Changing an antibody against a PEGA domain, step by step

The target was a PEGA domain-containing protein from Bacteria candidate phyla, or possibly one domain of it: MIAFGGYSLWLASKNKKKVQAFLDQNPNAAKVYIKNKIGALGSGSLGVYSVDGEARNMVMMFSEGTKTGFYLTPGAHTITVGYQKTRASLVYQSVNTTYEPTELEIEVEAYKTYQLSFNEKEEHFDFEEKN

The starting antibody Fv, numbered sequentially along its heavy (H:) and light (L:) chains, was: VH: DVQLQESGPSLVKPSQTLSLTCSVTGDVSSIHTWSWIRKFPGNRLEYMGYVALLGLTRYNPSLKSRISITRDTSKNQYYLDLNSVTTEDTATYYCANNNLDYWGQGTLVTVSA VL: DIVLTQSPATLSVTPGNSVSLSCRASQSIRIALHWYQQKSHESPRLLIKYASTLVSGIPSRFSGSGSGTDFTLSINSVETEDFGMYFCQQNLKLTPTFGGGTKLEIK

Backbone model:
Amino acid sequence: MIAFGGYSLWLASKNKKKVQAFLDQNPNAAKVYIKNKIGALGSGSLGVYSVDGEARNMVMMFSEGTKTGFYLTPGAHTITVGYQKTRASLVYQSVNTTYEPTELEIEVEAYKTYQLSFNEKEEHFDFEEKN
Amino acid sequence: DVQLQESGPSLVKPSQTLSLTCSVTGDVSSIHTWSWIRKFPGNRLEYMGYVALLGLTRYNPSLKSRISITRDTSKNQYYLDLNSVTTEDTATYYCANNNLDYWGQGTLVTVSA
Amino acid sequence: DIVLTQSPATLSVTPGNSVSLSCRASQSIRIALHWYQQKSHESPRLLIKYASTLVSGIPSRFSGSGSGTDFTLSINSVETEDFGMYFCQQNLKLTPTFGGGTKLEIK
Repeated sequence: MIAFGGYSLWLASKNKKKVQAFLDQNPNAAKVYIKNKIGALGSGSLGVYSVDGEARNMVMMFSEGTKTGFYLTPGAHTITVGYQKTRASLVYQSVNTTYEPTELEIEVEAYKTYQLSFNEKEEHFDFEEKN
Repeated sequence: DVQLQESGPSLVKPSQTLSLTCSVTGDVSSIHTWSWIRKFPGNRLEYMGYVALLGLTRYNPSLKSRISITRDTSKNQYYLDLNSVTTEDTATYYCANNNLDYWGQGTLVTVSA
Repeated sequence: DIVLTQSPATLSVTPGNSVSLSCRASQSIRIALHWYQQKSHESPRLLIKYASTLVSGIPSRFSGSGSGTDFTLSINSVETEDFGMYFCQQNLKLTPTFGGGTKLEIK
């Protein structure tokens, strides 16, 4: 009795298996949360396009309720990231701003947690250890 | 599959700069960080530092004022420069990937007057 | 710096006997400890990762145990090809450190 959600459940199961296999091989992986913005004036969405030249579908993504993120092995990584903000028009249209993809070189330590965010005012990405 | 190969002089005089090259062949796309490690005559291993794909470096603090690791990604070559060497820098020098599971064969560098 | 102390410095063994090599960390590194073998005139070879995970292709006579600060590499029934240096290495921090090594030699 899974006719309508079968394909979606299969995709979620496949991704979960891929991520679990990665964690089994990398028990000391670091965790990176992606911070999106939702507010009265609009939204902001941060995307990770690649990690070390591997396309997005190969990135070890996770979801924890409303939080999303990805895992990295300890060490240095090159990630390609982007940001899109949307600001609602008062009456008839939304305004979308898509920032050019940016390559970031970051370092992560074993077992540590980090946060990746975009500072809209200064127009740069921030990568910080969390807690 | 990937192969790493160290090259450079086997003899360097004190106070000079030791310069080595790591050449990477094979599946180079699988390596994004290149490390240098050395083994002293007493079999002590020392991690020297790394360079990442876009130029980010991290050096062992004991070497920070003397070490430089650079890259030429178009040639798949990665370089170690160690300034102001002394006889205590005599060692076998290895390049390796970040996970330290692919190592070059090593090159012995002797620092002698 | 995280200091790894290996003991003994030298271990003499007759082939066929079993041995254990110790690595002690100056602070907890959880399971971020890896074991390498280096035979004469060869590059280091990874044997054990994450304290206890045997690397593919490594003989099952090798095993690792421990967590936190105390780690052990065990070789059950040493073979003549096993003589050489053994190093532990931590990657809890971005600058890895190595233990001083244990030389495994024929008795």

Every structure and outcome here was computed, and no affinity was measured.

The first step, H:G55R + H:L56N, sharply decreased predicted affinity. Both original residues, in CDR-H2, had hydrogen-bonded through their backbones to target E105, and H:L56 also lay against E105 and E107. The variant had no reliable pose. Arginine might seem suited to these glutamates, but losing glycine's flexibility or leucine's packing may have mattered more.

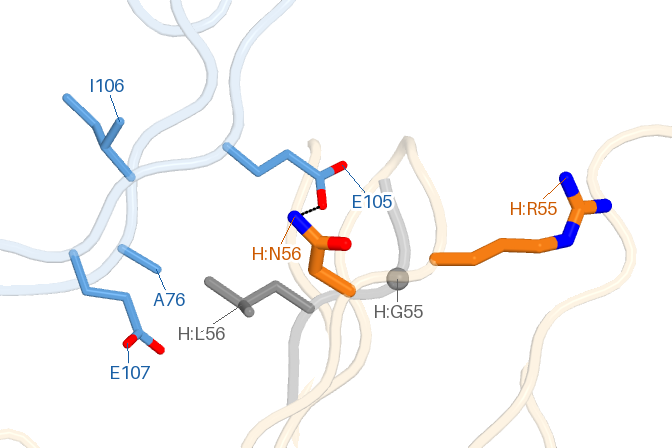
H:G55R + H:L56N near target E105 and E107, with old side chains gray, new ones orange and target residues blue. Throughout, dashed lines are the polar contacts of just the one model drawn; the description keeps to bonds found in a majority of the models.

H:Y50S + L:L92Q was predicted to diminish binding greatly. H:Y50 had rested on target A76 and hydrogen-bonded to E107, while L:L92 touched target Y111. No dependable placement emerged. Serine is probably too short to do both of tyrosine's jobs, and glutamine offers a less oily surface than leucine.

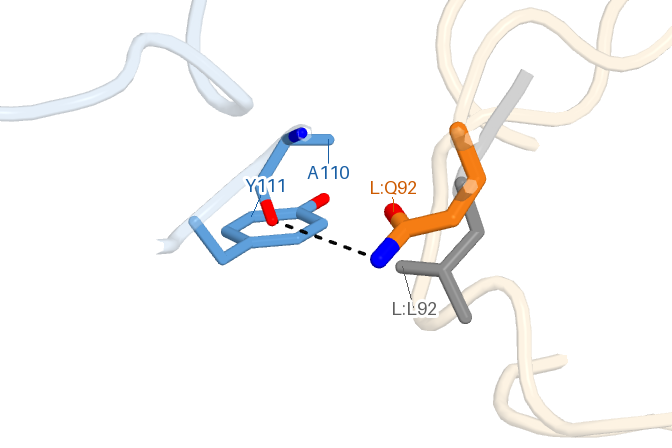
L:L92Q beside target A110 and Y111.

For H:L54A + H:L56W, the predicted effect was strongly negative. H:L54 had covered target T78, E103 and E105, with H:L56 continuing along the strand to E107. Shrinking one leucine and enlarging the other may have spoiled the loop's fit, although the variant's position was too uncertain to tell.

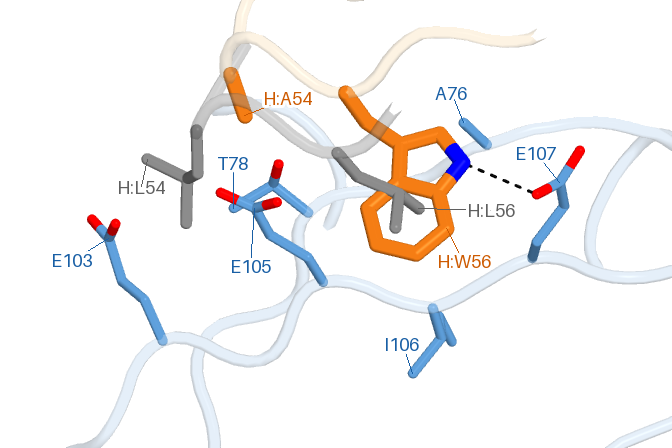
H:L54A + H:L56W with target T78, E103, E105 and E107.

Predicted affinity decreased with H:L56F + L:I31T. The antibody adopted a different pose: H:F56 lay against target D24 and Q25, in place of E105 and E107. In CDR-L1, L:I31 had touched target P27, whereas L:T31 hydrogen-bonded to E109. These contacts belonged to another arrangement and apparently did not make up for the original ones.

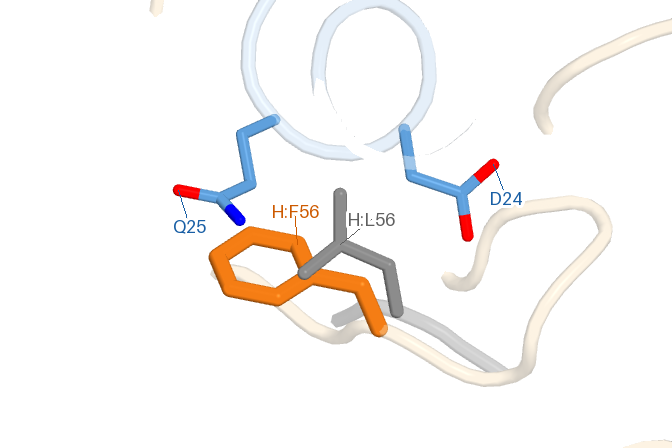
H:L56F near target D24 and Q25, with the old binder laid onto the new pose.

H:L53R + L:L92F was predicted to boost binding. H:R53 kept the leucine's backbone hydrogen bond to target E105 and added a bond to the backbone of D52, the kind of reach a long hydrogen-bond donor allows. In CDR-L3, L:F92 met target Y111 as leucine had, now with an aromatic ring. H:T33 also gained contact with target A76. Either change could have been responsible, and both entered the working design, which until then had been the starting antibody.

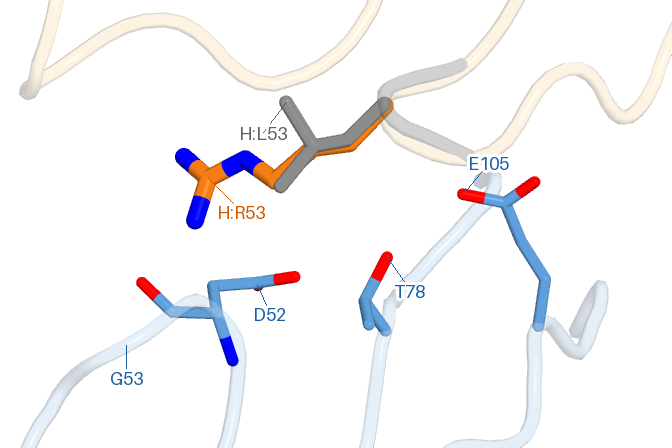
H:L53R with target D52, G53, T78 and E105.

The next step, L:I31A + L:L94T, was predicted to be very harmful. In the working design, L:I31 touched target P27 and made a backbone hydrogen bond to Y111, while L:L94 nestled against G75, E107 and E109. The variant could not be placed reliably. Both replacements were smaller, so lost nonpolar contact was a plausible cause.

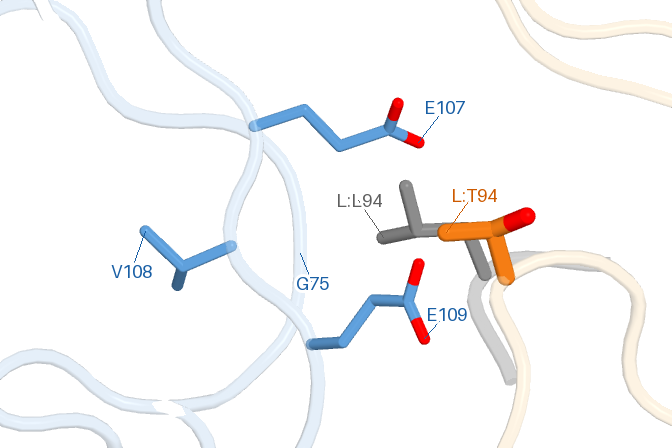
L:L94T among target G75, E107, V108 and E109.

With H:G55S + L:F92H, predicted affinity fell steeply. Yet H:S55 retained the backbone bond to target E105, and L:H92 still leaned on Y111. L:K93 even ceased to sit near the like-charged target K112. The contacts did not explain the loss, though serine may have strained the loop or histidine may have been too polar.

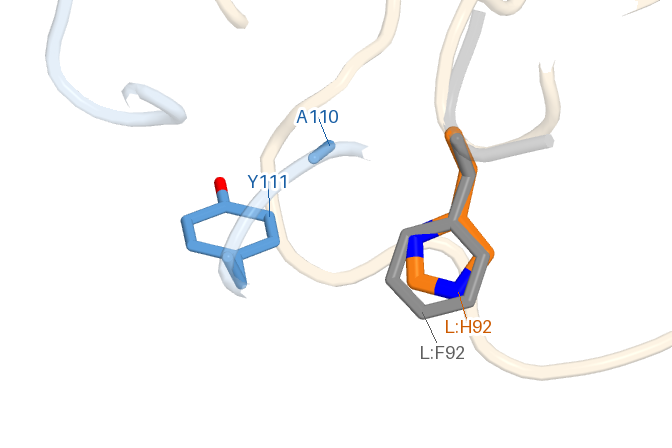
L:F92H next to target A110 and Y111.

H:R58N + L:L94F had a large negative predicted effect. Both positions had met target E107, H:R58 through a salt bridge and L:L94 through packing. No convincing pose remained. Neutral asparagine cannot form that bridge, and phenylalanine, although hydrophobic like leucine, may have had the wrong shape.

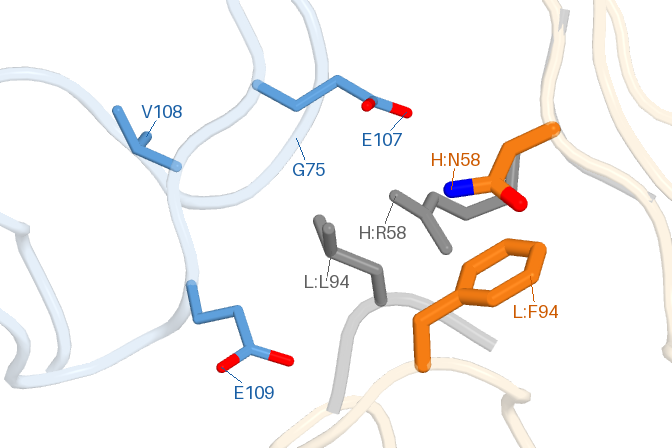
H:R58N + L:L94F near target G75, E107 and E109, with the variant laid onto the earlier design's pose.

H:L54H + H:L56R was predicted to diminish binding severely, and the model gave no trustworthy pose. The two leucines had lain along the strand carrying target E103, E105 and E107. An acidic surface need not reward basic residues everywhere: glutamate also has a nonpolar stem, which leucine may have covered better.

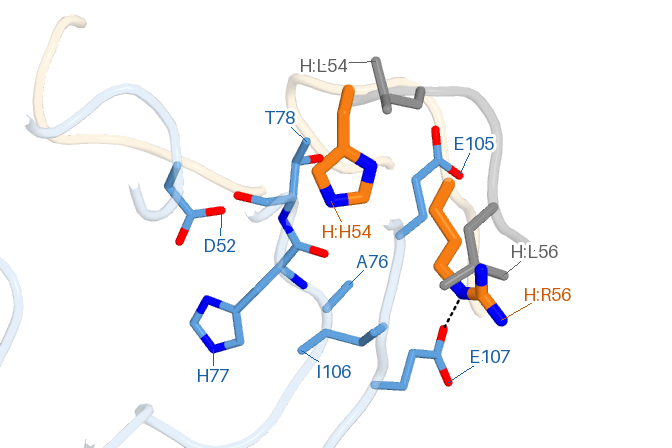
H:L54H + H:L56R around target T78, E105 and E107.

A large decrease in predicted affinity followed H:T33I + L:L94D. H:T33, in CDR-H1, had touched target A76, and isoleucine added bulk there. Aspartate put a negative charge where L:L94 had met target E107 and E109. Repulsion was a reasonable suspicion, but the variant's placement was unresolved.

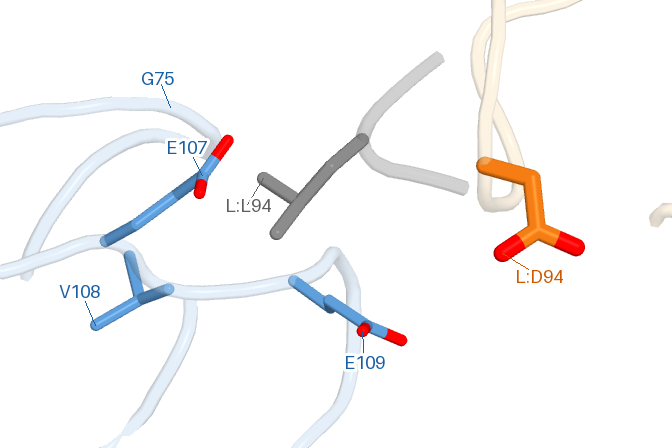
L:L94D with target G75, E107, V108 and E109.

L:Y50N + L:N91Y was predicted to be harmful. L:Y50, in CDR-L2, had lain against target P27 and N28, but L:N50 touched K112 instead as the pose shifted. L:N91 had only grazed target N28 and A110, whereas L:Y91 pressed against A110 and Y111. H:T33 lost its contact with A76, and L:K93 was no longer close to K112. The new ring's packing seemed insufficient to repay what was given up.

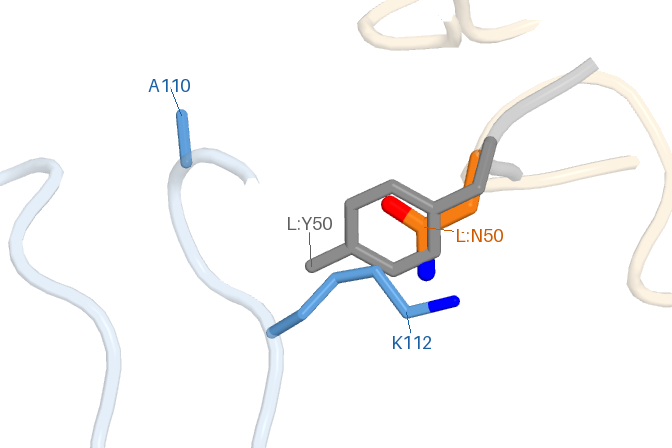
L:Y50N near target A110 and K112, with the old binder laid onto the new pose.

The predicted effect of L:I31L + L:L94R was strongly negative, with no credible pose. Leucine moved the branch point of the side chain that had touched target P27. Arginine offered a charge complementary to target E107 and E109, yet this pair fared poorly like the aspartate pair, hinting that shape mattered more than charge at L:94.

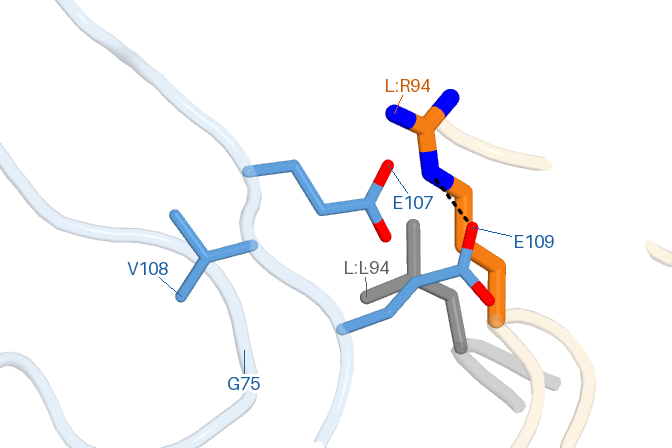
L:L94R beside target G75, E107 and E109.

H:Y50W + H:R53Q greatly decreased predicted affinity. Tryptophan lacks the hydroxyl with which H:Y50 probably bonded to target E107, and needs more room beside A76. Glutamine is shorter than H:R53, which had reached the backbone of target D52. With the pose undetermined, these remained possible explanations.

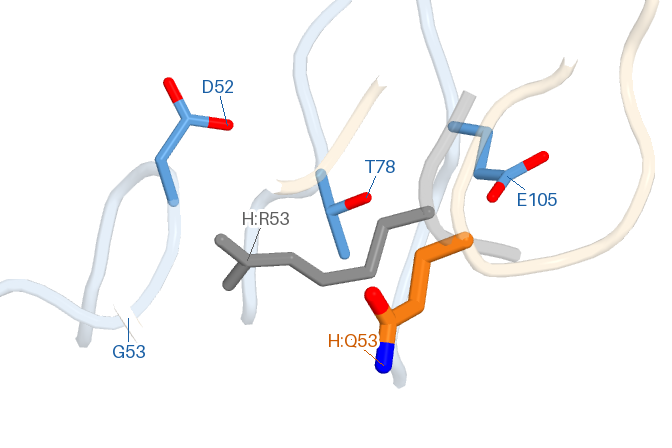
H:R53Q with target D52, G53, T78 and E105.

L:R30E + L:L94P was predicted to be highly harmful. The first change reversed the charge of a residue resting on target Y111. The second replaced the leucine against G75, E107 and E109 with a short ring that restricts the backbone. Either might have accounted for the lack of a reliable pose.

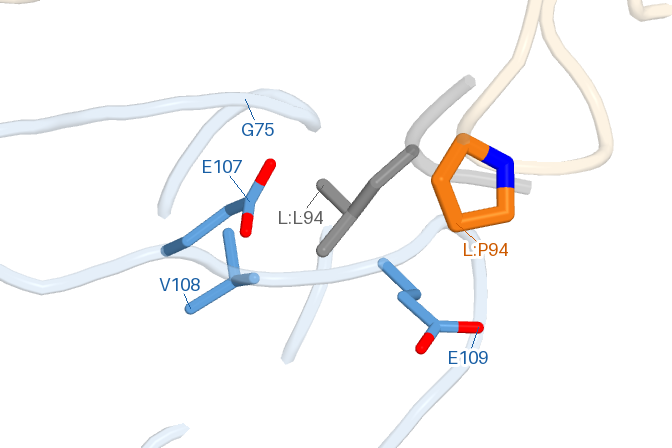
L:L94P near target G75, E107, V108 and E109.

Predicted affinity dropped sharply for H:A52T + H:N98P, and the complex could not be modelled with confidence. H:A52 had sat against target E105, where a branched side chain may not fit. H:N98 had no consistent target contact, but proline could have reshaped the short CDR-H3 and disturbed its neighbors.

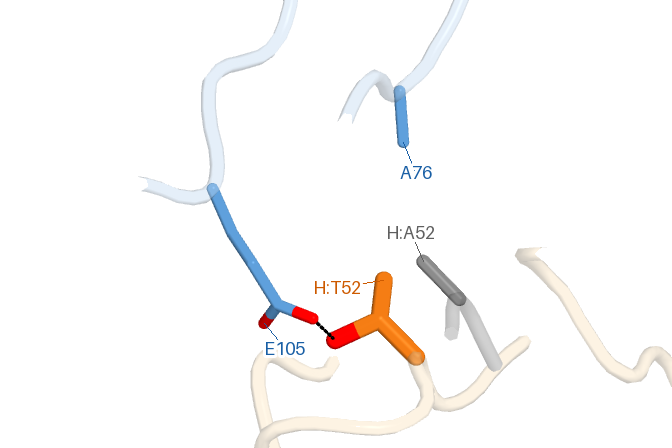
H:A52T beside target A76 and E105.

L:F92V + L:P96L increased predicted affinity. L:V92 still contacted target Y111, so that contact did not require a ring. Neither proline nor leucine at L:96 steadily touched the target. Elsewhere, L:N91 gained a backbone hydrogen bond to target N28, L:L94 reached P74, and L:K93 was no longer near K112. The pair may have let CDR-L3 settle more comfortably, and both changes were kept.

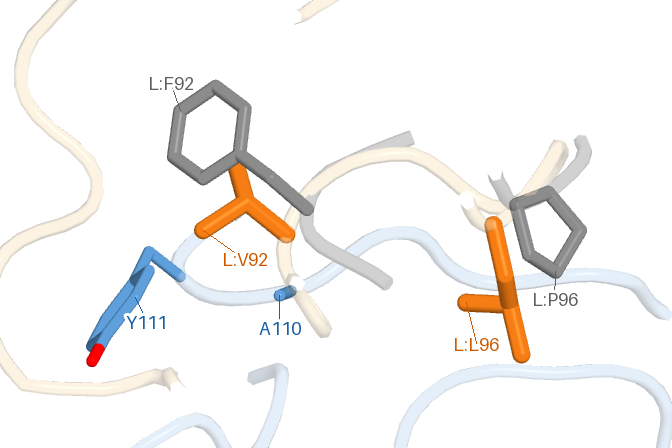
L:F92V + L:P96L, with target A110 and Y111.

That step gave the best design, which differed from the start by H:L53R + L:L92V + L:P96L. Its predicted affinity was far higher than the starting antibody's, and its interface was modelled with moderate confidence.

Its sequence was: VH: DVQLQESGPSLVKPSQTLSLTCSVTGDVSSIHTWSWIRKFPGNRLEYMGYVARLGLTRYNPSLKSRISITRDTSKNQYYLDLNSVTTEDTATYYCANNNLDYWGQGTLVTVSA VL: DIVLTQSPATLSVTPGNSVSLSCRASQSIRIALHWYQQKSHESPRLLIKYASTLVSGIPSRFSGSGSGTDFTLSINSVETEDFGMYFCQQNVKLTLTFGGGTKLEIK

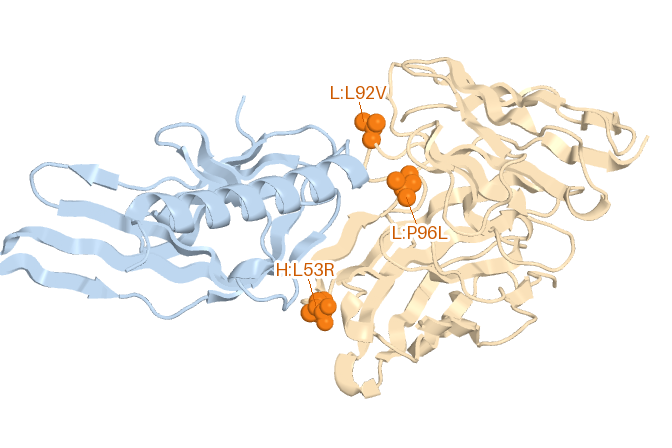
The whole final complex, with the target pale blue, the binder pale orange and side chains that differ from the start as orange spheres.

Because changes always came in pairs, the preferences of single positions are inferences. On the heavy chain, the predictions favored a CDR-H2 whose backbone, from H:53 to H:56, hydrogen-bonded to target E105. That loop did best with small alanine at H:52, glycine at H:55 and leucines at H:54 and H:56 covering T78, E105 and E107. Target E107 also took a hydrogen bond from H:Y50 and a salt bridge from H:R58, while H:H32 and H:T33 lay against D52 and A76. Arginine at H:53 was part of a predicted gain, although its bond to D52 was absent from the final model.

On the light chain, the predictions favored tyrosine at L:50 against target N26 to N28, isoleucine at L:31 against P27, and a hydrophobic residue at L:92 against Y111, alongside L:R30 and L:A32. Valine there did best, paired with leucine at L:96. They also favored leucine at L:94, against target P74 and E107 to E109. Every pair that replaced H:G55, H:L56, L:L94 or one of those two tyrosines lowered predicted affinity. The models argued particularly against swapping the packing leucines for charged or bulky side chains, even where a nearby glutamate made a positive charge look attractive.